# Fitting a minibinder to a lysozyme family protein

This site on a lysozyme family protein from Holdemanella biformis poses a largely polar problem. Acidic and basic side chains lie among tyrosines and glycine-rich loops, and a binder must make up for the water it displaces from them.

Target sequence: MHAIEYDIKDQVSLLQAIMMQESGGKGNDPMQAGESGYNTKFPRVPNGITEPEYSIDVGTHTFSDCDKKANVKDLSDTEHIYLALQEYNYESGYIDWTISNFGGYSKYNAQHFSDMKKQELNVSGYGDPSYVDHVMRYVGITFRGGTNPNFNNMEAWITKNPYAKTGLYGQCTWFA

Starting 63-residue minibinder: MYRGLPRRSRRIYVIVRRILAGKEVSPDEIERIIRYLREEEGLILSENEEAFVEDYVRRYLRR

Here is the predicted structure of the unmutated complex.
Amino acid sequence: MHAIEYDIKDQVSLLQAIMMQESGGKGNDPMQAGESGYNTKFPRVPNGITEPEYSIDVGTHTFSDCDKKANVKDLSDTEHIYLALQEYNYESGYIDWTISNFGGYSKYNAQHFSDMKKQELNVSGYGDPSYVDHVMRYVGITFRGGTNPNFNNMEAWITKNPYAKTGLYGQCTWFA
Amino acid sequence: MYRGLPRRSRRIYVIVRRILAGKEVSPDEIERIIRYLREEEGLILSENEEAFVEDYVRRYLRR
């Protein structure tokens, strides 16, 4: 049984989808990157980042580590993109655990990891095991700047961001 | 309290803790908190995240 098929037309679409899931695309920290180790400009607390452009830079950098760890080859590499997305939600340990025990991403092993972490931490819920589905539902939607101001400058911001080119574009990108 | 959780869950925790601080709270507030997270913070919670919020509020009420 195939997962829902999503066409990722470009990296901006994927990053916008992540921002929609993380914050509704709203506010000063649309990537919810305040606690990232790459945040060196603002307090490392939830919503600590108060500049949307910086949030996008830090969040993209953080996600690029997930892409690299998941060995994403390009935007058509959906299996590894899904692995990177789920790692972005869980933050640590999922990619290595999944490769070691299952060989790749699935909704089943995302749920299994959450269940294991619930028991380990004695909590009633751990992360979002359906994060891939929740992000990918936004990938086919065109976001206009008037509806979401944080999306007005993303092409310019992504063009300048060195971490936007790691993992997702590989050696054979659609442009140079 | 929830140090091992993902950053999104920690954000939810901080917001919920702030909502609960200094107020009389009942279990009926859980639905209001979930609505606030969705409408004001852009956080549409998963089933696990709702369970996390519900559990935290119930524990807060028992302390």
């Amino acid at each position: 049984m195939h997962a829902i098929e999503y066409d990722i037309k470009d990296q901006v679409s994927l990053l916008q989808a992540i921002m929609m899931q993380e914050s509704g695309g709203k506010g000063n920290d649309p990537m919810q990157a305040g606690e990232s180790g790459y945040n060196t400009k603002f307090p490392r607390v939830p919503n600590g980042i108060t500049e949307p452009e910086y949030s996008i830079d830090v969040g993209t950098h953080t996600f690029s580590d997930c892409d690299k760890k998941a060995n994403v080859k390009d935007l058509s590499d959906t299996e590894h993109i899904y692995l990177a997305l789920q790692e972005y939600n869980y933050e640590s340990g999922y990619i290595d655990w999944t490769i070691s025990n299952f060989g790749g991403y699935s909704k089943y092993n995302a749920q299994h990891f959450s269940d294991m972490k619930k028991q380990e931490l004695n909590v009633s819920g751990y992360g979002d095991p359906s994060y891939v589905d929740h992000v990918m539902r936004y990938v086919g939607i065109t976001f206009r700047g008037g509806t979401n101001p944080n999306f007005n400058n993303m092409e310019a911001w992504i063009t300048k961001n060195p971490y936007a080119k790691t993992g997702l574009y590989g050696q054979c990108t659609w442009f140079a | 309290m929830y140090r091992g959780l993902p950053r999104r869950s920690r954000r939810i925790y901080v917001i919920v803790r702030r909502i609960l601080a200094g107020k009389e709270v009942s279990p009926d507030e859980i639905e209001r908190i979930i609505r606030y997270l969705r409408e004001e913070e852009g956080l549409i919670l998963s089933e696990n995240e709702e369970a996390f919020v519900e559990d935290y509020v119930r524990r807060y009420l028992r302390r």

Every structure here, and every gain, loss or tie, is computed rather than measured.

## Round 1

All told, the variant with methionine in place of binder Leu43 is predicted to bind far more strongly. Either loop residue only grazes target Glu22, and a few contacts elsewhere disappear, so the contacts do not explain the gain. Met43 enters the baseline.

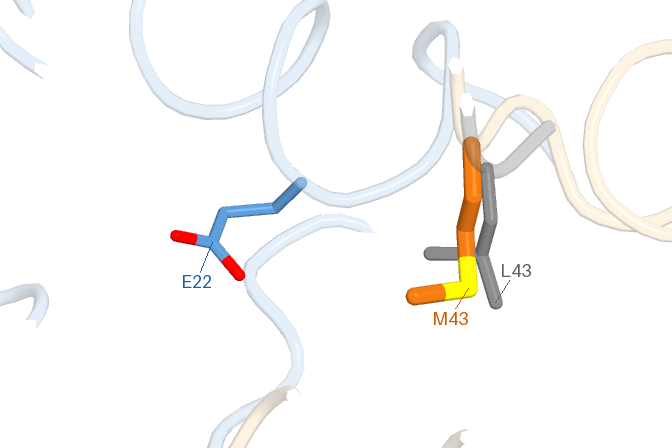
Methionine in place of Leu43 near target Glu22, with the old side chain gray, the new one orange and target residues blue. Throughout, dashed lines are the polar contacts of just the one model drawn; the text counts only contacts that most of the models share.

## Round 2

With glycine in place of binder Asn48, predicted affinity declines from the baseline. This helix 3 asparagine hydrogen-bonds to target Ser114 and the Tyr126 backbone and rests against Gly125, which glycine merely brushes. Losing the side chain probably costs that grip, and Asn48 stays.

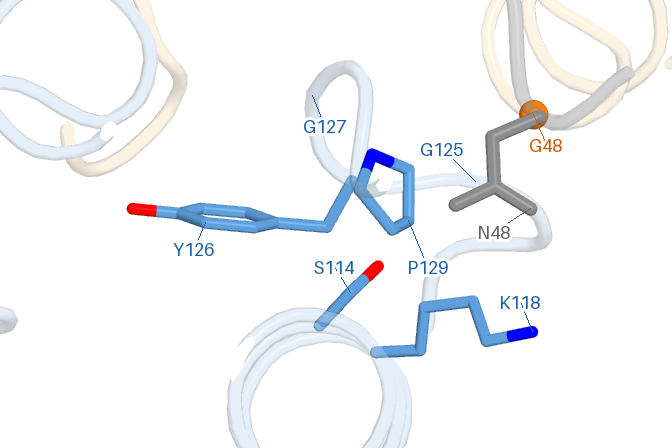
Glycine in place of Asn48, with target Ser114, Gly125 and Tyr126.

## Round 3

Carrying lysine in place of Arg8, arginine in place of Glu39 and leucine in place of Glu41, the binder is expected to attach far less firmly. In helix 1, position 8 loses its hydrogen bond to the target's Gln21 backbone. In helix 2, position 39 loses a backbone hydrogen bond to target Lys26, and position 41 its faint contacts. No single mutation can be blamed, and all are dropped.

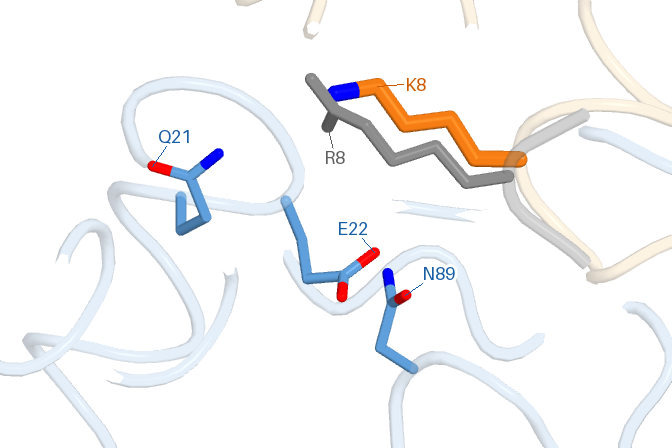
Lysine in place of Arg8, with target Gln21, Glu22 and Asn89.

## Round 4

Here methionines in place of binder Glu49 and Phe52, with valine in place of Asp55, sharply lower predicted binding. The original helix 3 residues line the target's loop from Ser124 to Asp128, with Asp55 against Ser124. The variant has no reliable placement, leaving the cause unresolved, and the baseline stands.

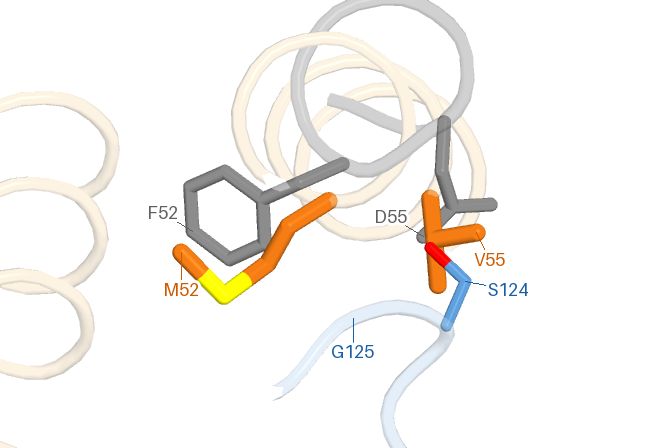
Valine in place of Asp55 and methionine in place of Phe52, with target Ser124 and Gly125.

## Round 5

All told, glutamate in place of binder Arg32 makes little difference to modelled binding. Neither residue keeps contact with the target from helix 2, which may be why the charge reversal is tolerated. Arg32 stays.

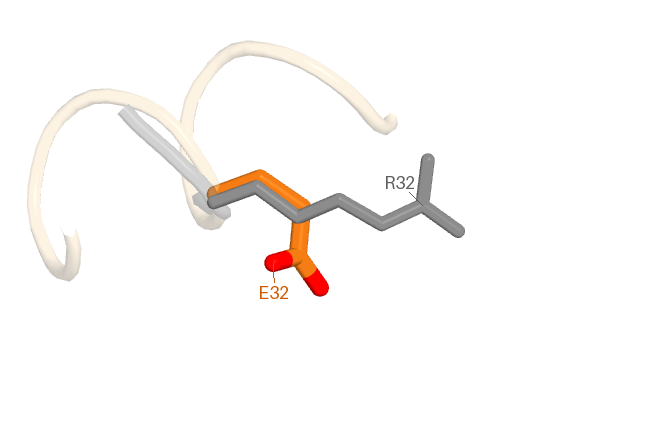
Glutamate in place of Arg32, with no target residue near enough to draw.

## Round 6

With alanine in place of binder Tyr13, asparagine in place of Ile44 and glutamate in place of Asn48, predicted affinity improves on the baseline. Position 13, in helix 1, has no lasting target contact either way. Where Ile44 only skimmed the target, loop residue Asn44 hydrogen-bonds to target Tyr138 and, through its backbone, Gln21. Glu48 trades the asparagine's contacts for packing against target Pro129, while binder Arg8 gains a salt bridge to target Glu22. All three mutations join the baseline, their separate contributions unknown.

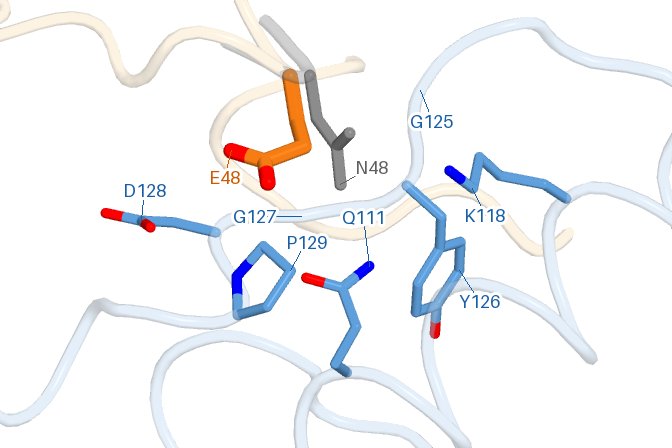
Glutamate in place of Asn48, with target Gly125, Tyr126 and Pro129.

## Round 7

Carrying alanine in place of Arg7, the binder is expected to hold far less firmly. From helix 1, the arginine forms a salt bridge with target Glu22, lies against Tyr88 and bonds to its backbone, while its own backbone bonds to target Glu91. The variant finds no convincing pose, plausibly because alanine lacks both charge and reach. Arg7 stays.

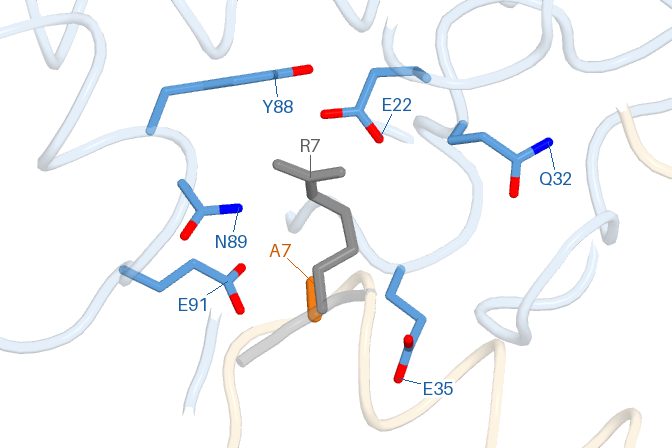
Alanine in place of Arg7, laid onto the earlier pose, with target Glu22, Tyr88 and Glu91.

## Round 8

Here glutamate in place of binder Asn44 greatly lowers computed binding. The loop asparagine bonds to target Gln21 and Tyr138, whereas the variant cannot be placed with confidence. Isoleucine was accommodated earlier, so the trouble may be glutamate's charge or reach. Asn44 is retained.

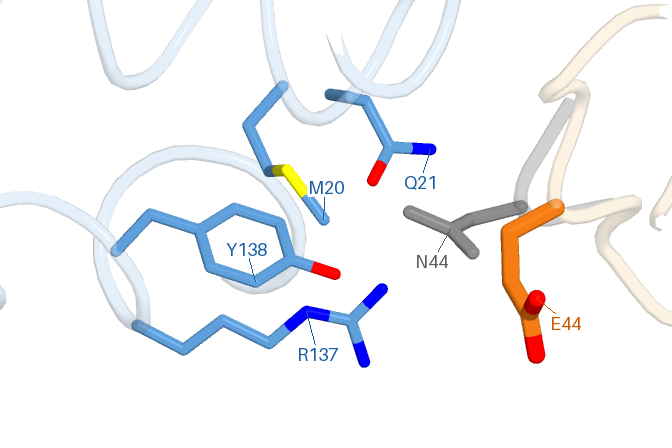
Glutamate in place of Asn44, laid onto the earlier pose, with target Gln21, Arg137 and Tyr138.

## Round 9

All told, the variant with proline in place of binder Glu48 is predicted to bind about as well. Proline keeps the contact with target Pro129 and adds Gly125 and Tyr126. Elsewhere, binder Arg7 gains a salt bridge and Arg8 loses one, among shifts that may cancel. Glu48 remains.

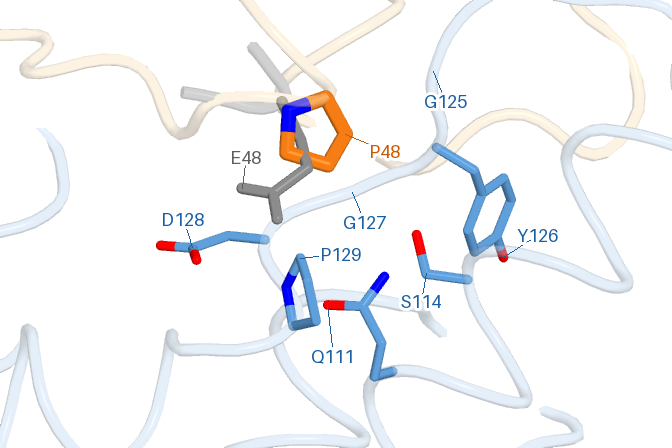
Proline in place of Glu48, with target Gly125, Tyr126 and Pro129.

## Round 10

With glutamine in place of binder Glu49, predicted affinity falls far below the baseline. This helix 3 glutamate sits near target Asp128, so neutralizing it might seem to relieve repulsion. Yet no dependable pose emerges, and the contacts do not say why. Glu49 stays.

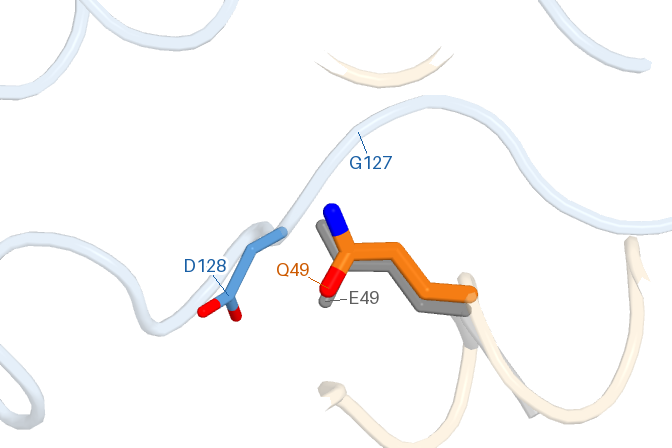
Glutamine in place of Glu49, laid onto the earlier pose, with target Gly127 and Asp128.

## Round 11

Carrying asparagine in place of Glu48, the binder is expected to attach with about equal firmness. The restored asparagine bonds to target Ser114 and leans on Gly125 instead of Pro129. This suggests that the round 6 gain does not depend on Glu48, though the baseline keeps it.

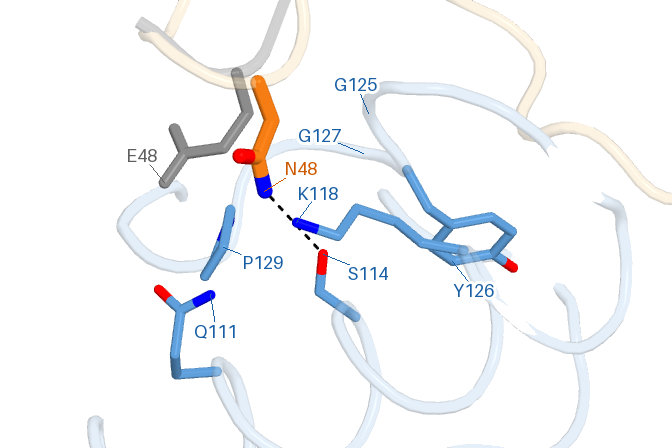
Asparagine in place of Glu48, with target Ser114, Gly125 and Pro129.

## Round 12

Here threonine in place of binder Ser46 steeply lowers modelled binding. The loop serine fits against target Asp128, which threonine scarcely reaches, and binder Arg8 loses its salt bridge to target Glu22. The added methyl group may disturb a close fit. Ser46 is kept.

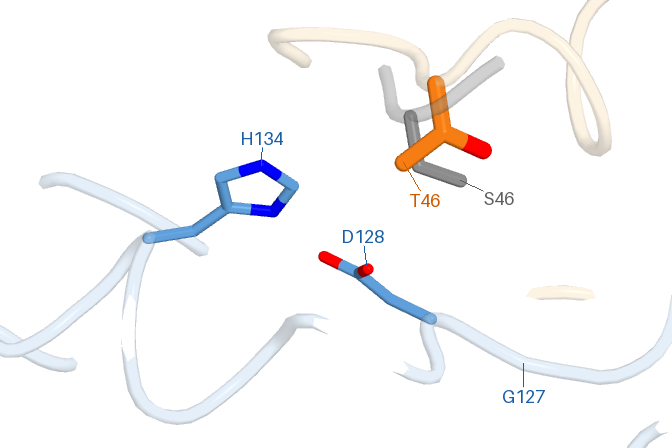
Threonine in place of Ser46, with target Gly127, Asp128 and His134.

## Round 13

All told, the variant with histidine in place of binder Ser9 is predicted to bind more strongly. The helix 1 serine only brushes target Gly127, whereas histidine bonds to that backbone and packs against Tyr126. The larger, polar ring probably bridges a gap to this loop. Binder Glu48 also engages target Tyr126, although Asn44 loses both its hydrogen bonds. His9 joins the baseline.

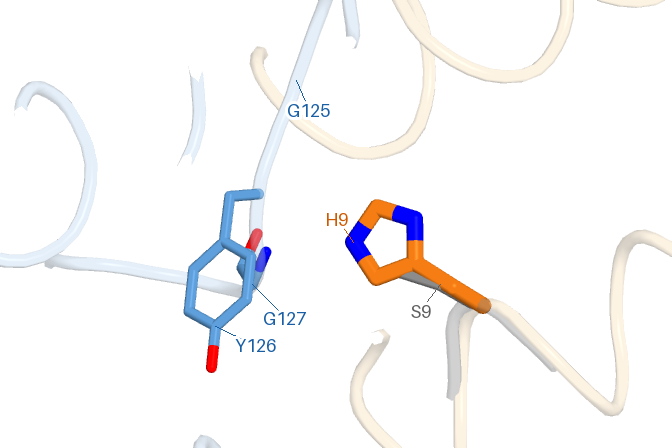
Histidine in place of Ser9, with target Gly125, Tyr126 and Gly127.

## Round 14

With serine in place of binder Pro6, predicted affinity shows a large decline. The loop proline nestles against target Tyr90 and Tyr126. Serine keeps Tyr126 and bonds to the target's Gly127 backbone but loses Tyr90, and binder Leu5 and Arg7 lose packing too. Proline's rigid, nonpolar ring seems worth more than the new bond, and it stays.

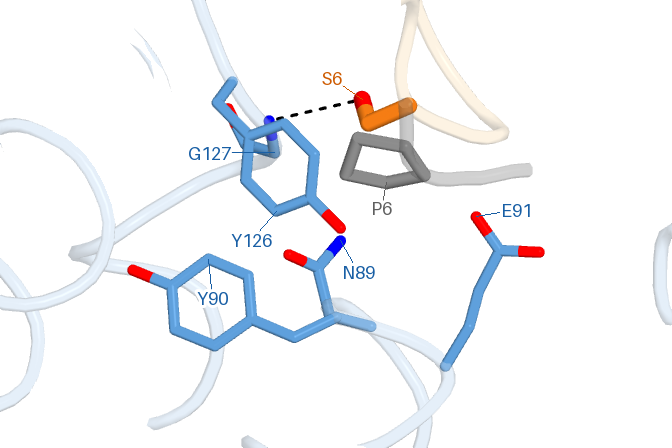
Serine in place of Pro6, with target Tyr90, Tyr126 and Gly127.

## Round 15

Carrying glutamate in place of Asp28, the binder is expected to hold about as firmly. Neither acid steadily contacts the target from helix 2. Binder Asn44 regains both hydrogen bonds without evident benefit, and Asp28 remains.

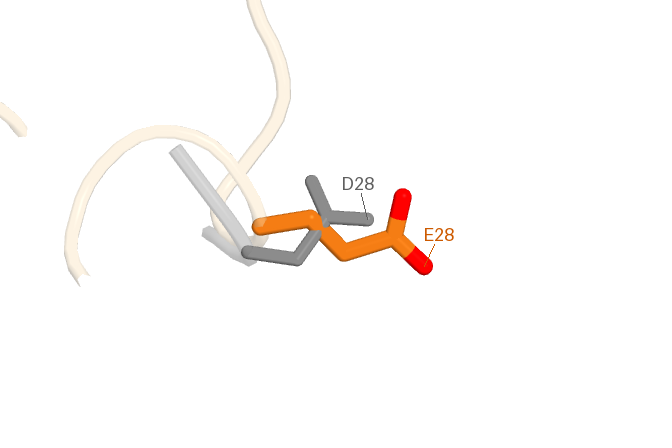
Glutamate in place of Asp28, with no target residue close enough to show.

## Round 16

Here arginine in place of binder Glu24 keeps predicted binding roughly steady. This loop position makes no lasting target contact with either charge, which probably explains the tie. The baseline is unchanged.

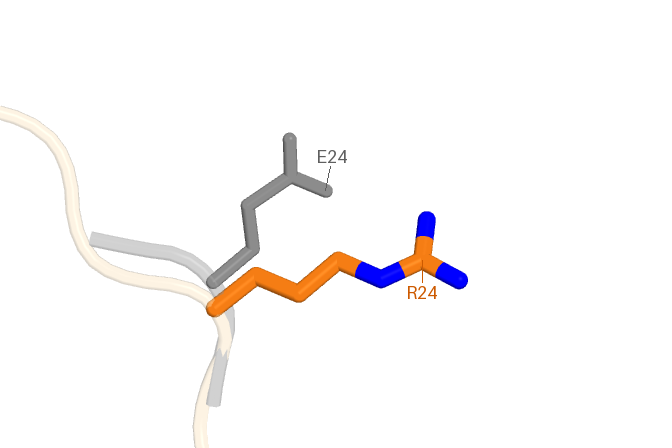
Arginine in place of Glu24, with no target residue within drawing range.

## What the predictions favor

The best design is the round 13 baseline, predicted to bind far better than the start, with a confidently modelled interface. It carries His9, Ala13, Met43, Asn44 and Glu48.

Final sequence: MYRGLPRRHRRIAVIVRRILAGKEVSPDEIERIIRYLREEEGMNLSEEEEAFVEDYVRRYLRR

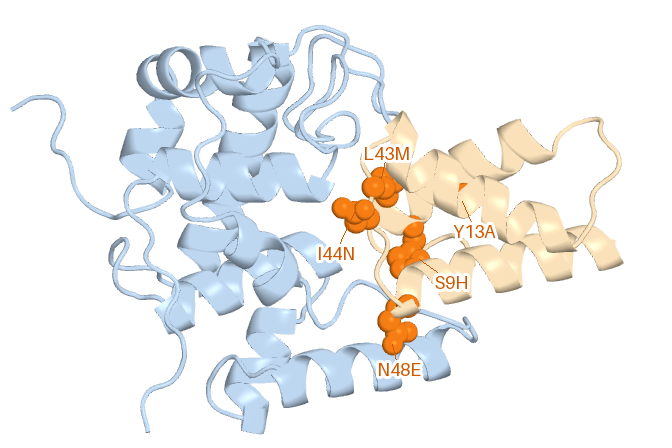
The final complex, with the target pale blue, the binder pale orange and side chains that differ from the start as orange spheres.

The predictions favor a positively charged helix 1 facing target Glu22, Glu35 and Glu91. Binder Arg7, Arg8 and Arg10 supply salt bridges and Arg11 adds hydrogen bonds, though only Arg7 is tested alone. Nearby, rings suit the target's tyrosines: proline at binder position 6 against Tyr90 and Tyr126, and histidine at 9 against Tyr126.

Further along the binder, they favor methionine at 43, an uncharged residue such as asparagine at 44, a small serine at 46 and glutamate at 49, although contacts explain neither 43 nor 49. Position 48 accepts asparagine, glutamate or proline against the target's loop from Gly125 to Pro129.

The single mutations to avoid are serine at 6, alanine at 7, glutamate at 44, threonine at 46, glycine at 48 and glutamine at 49. Those tried away from the interface, at 24, 28 and 32, leave predicted binding about the same.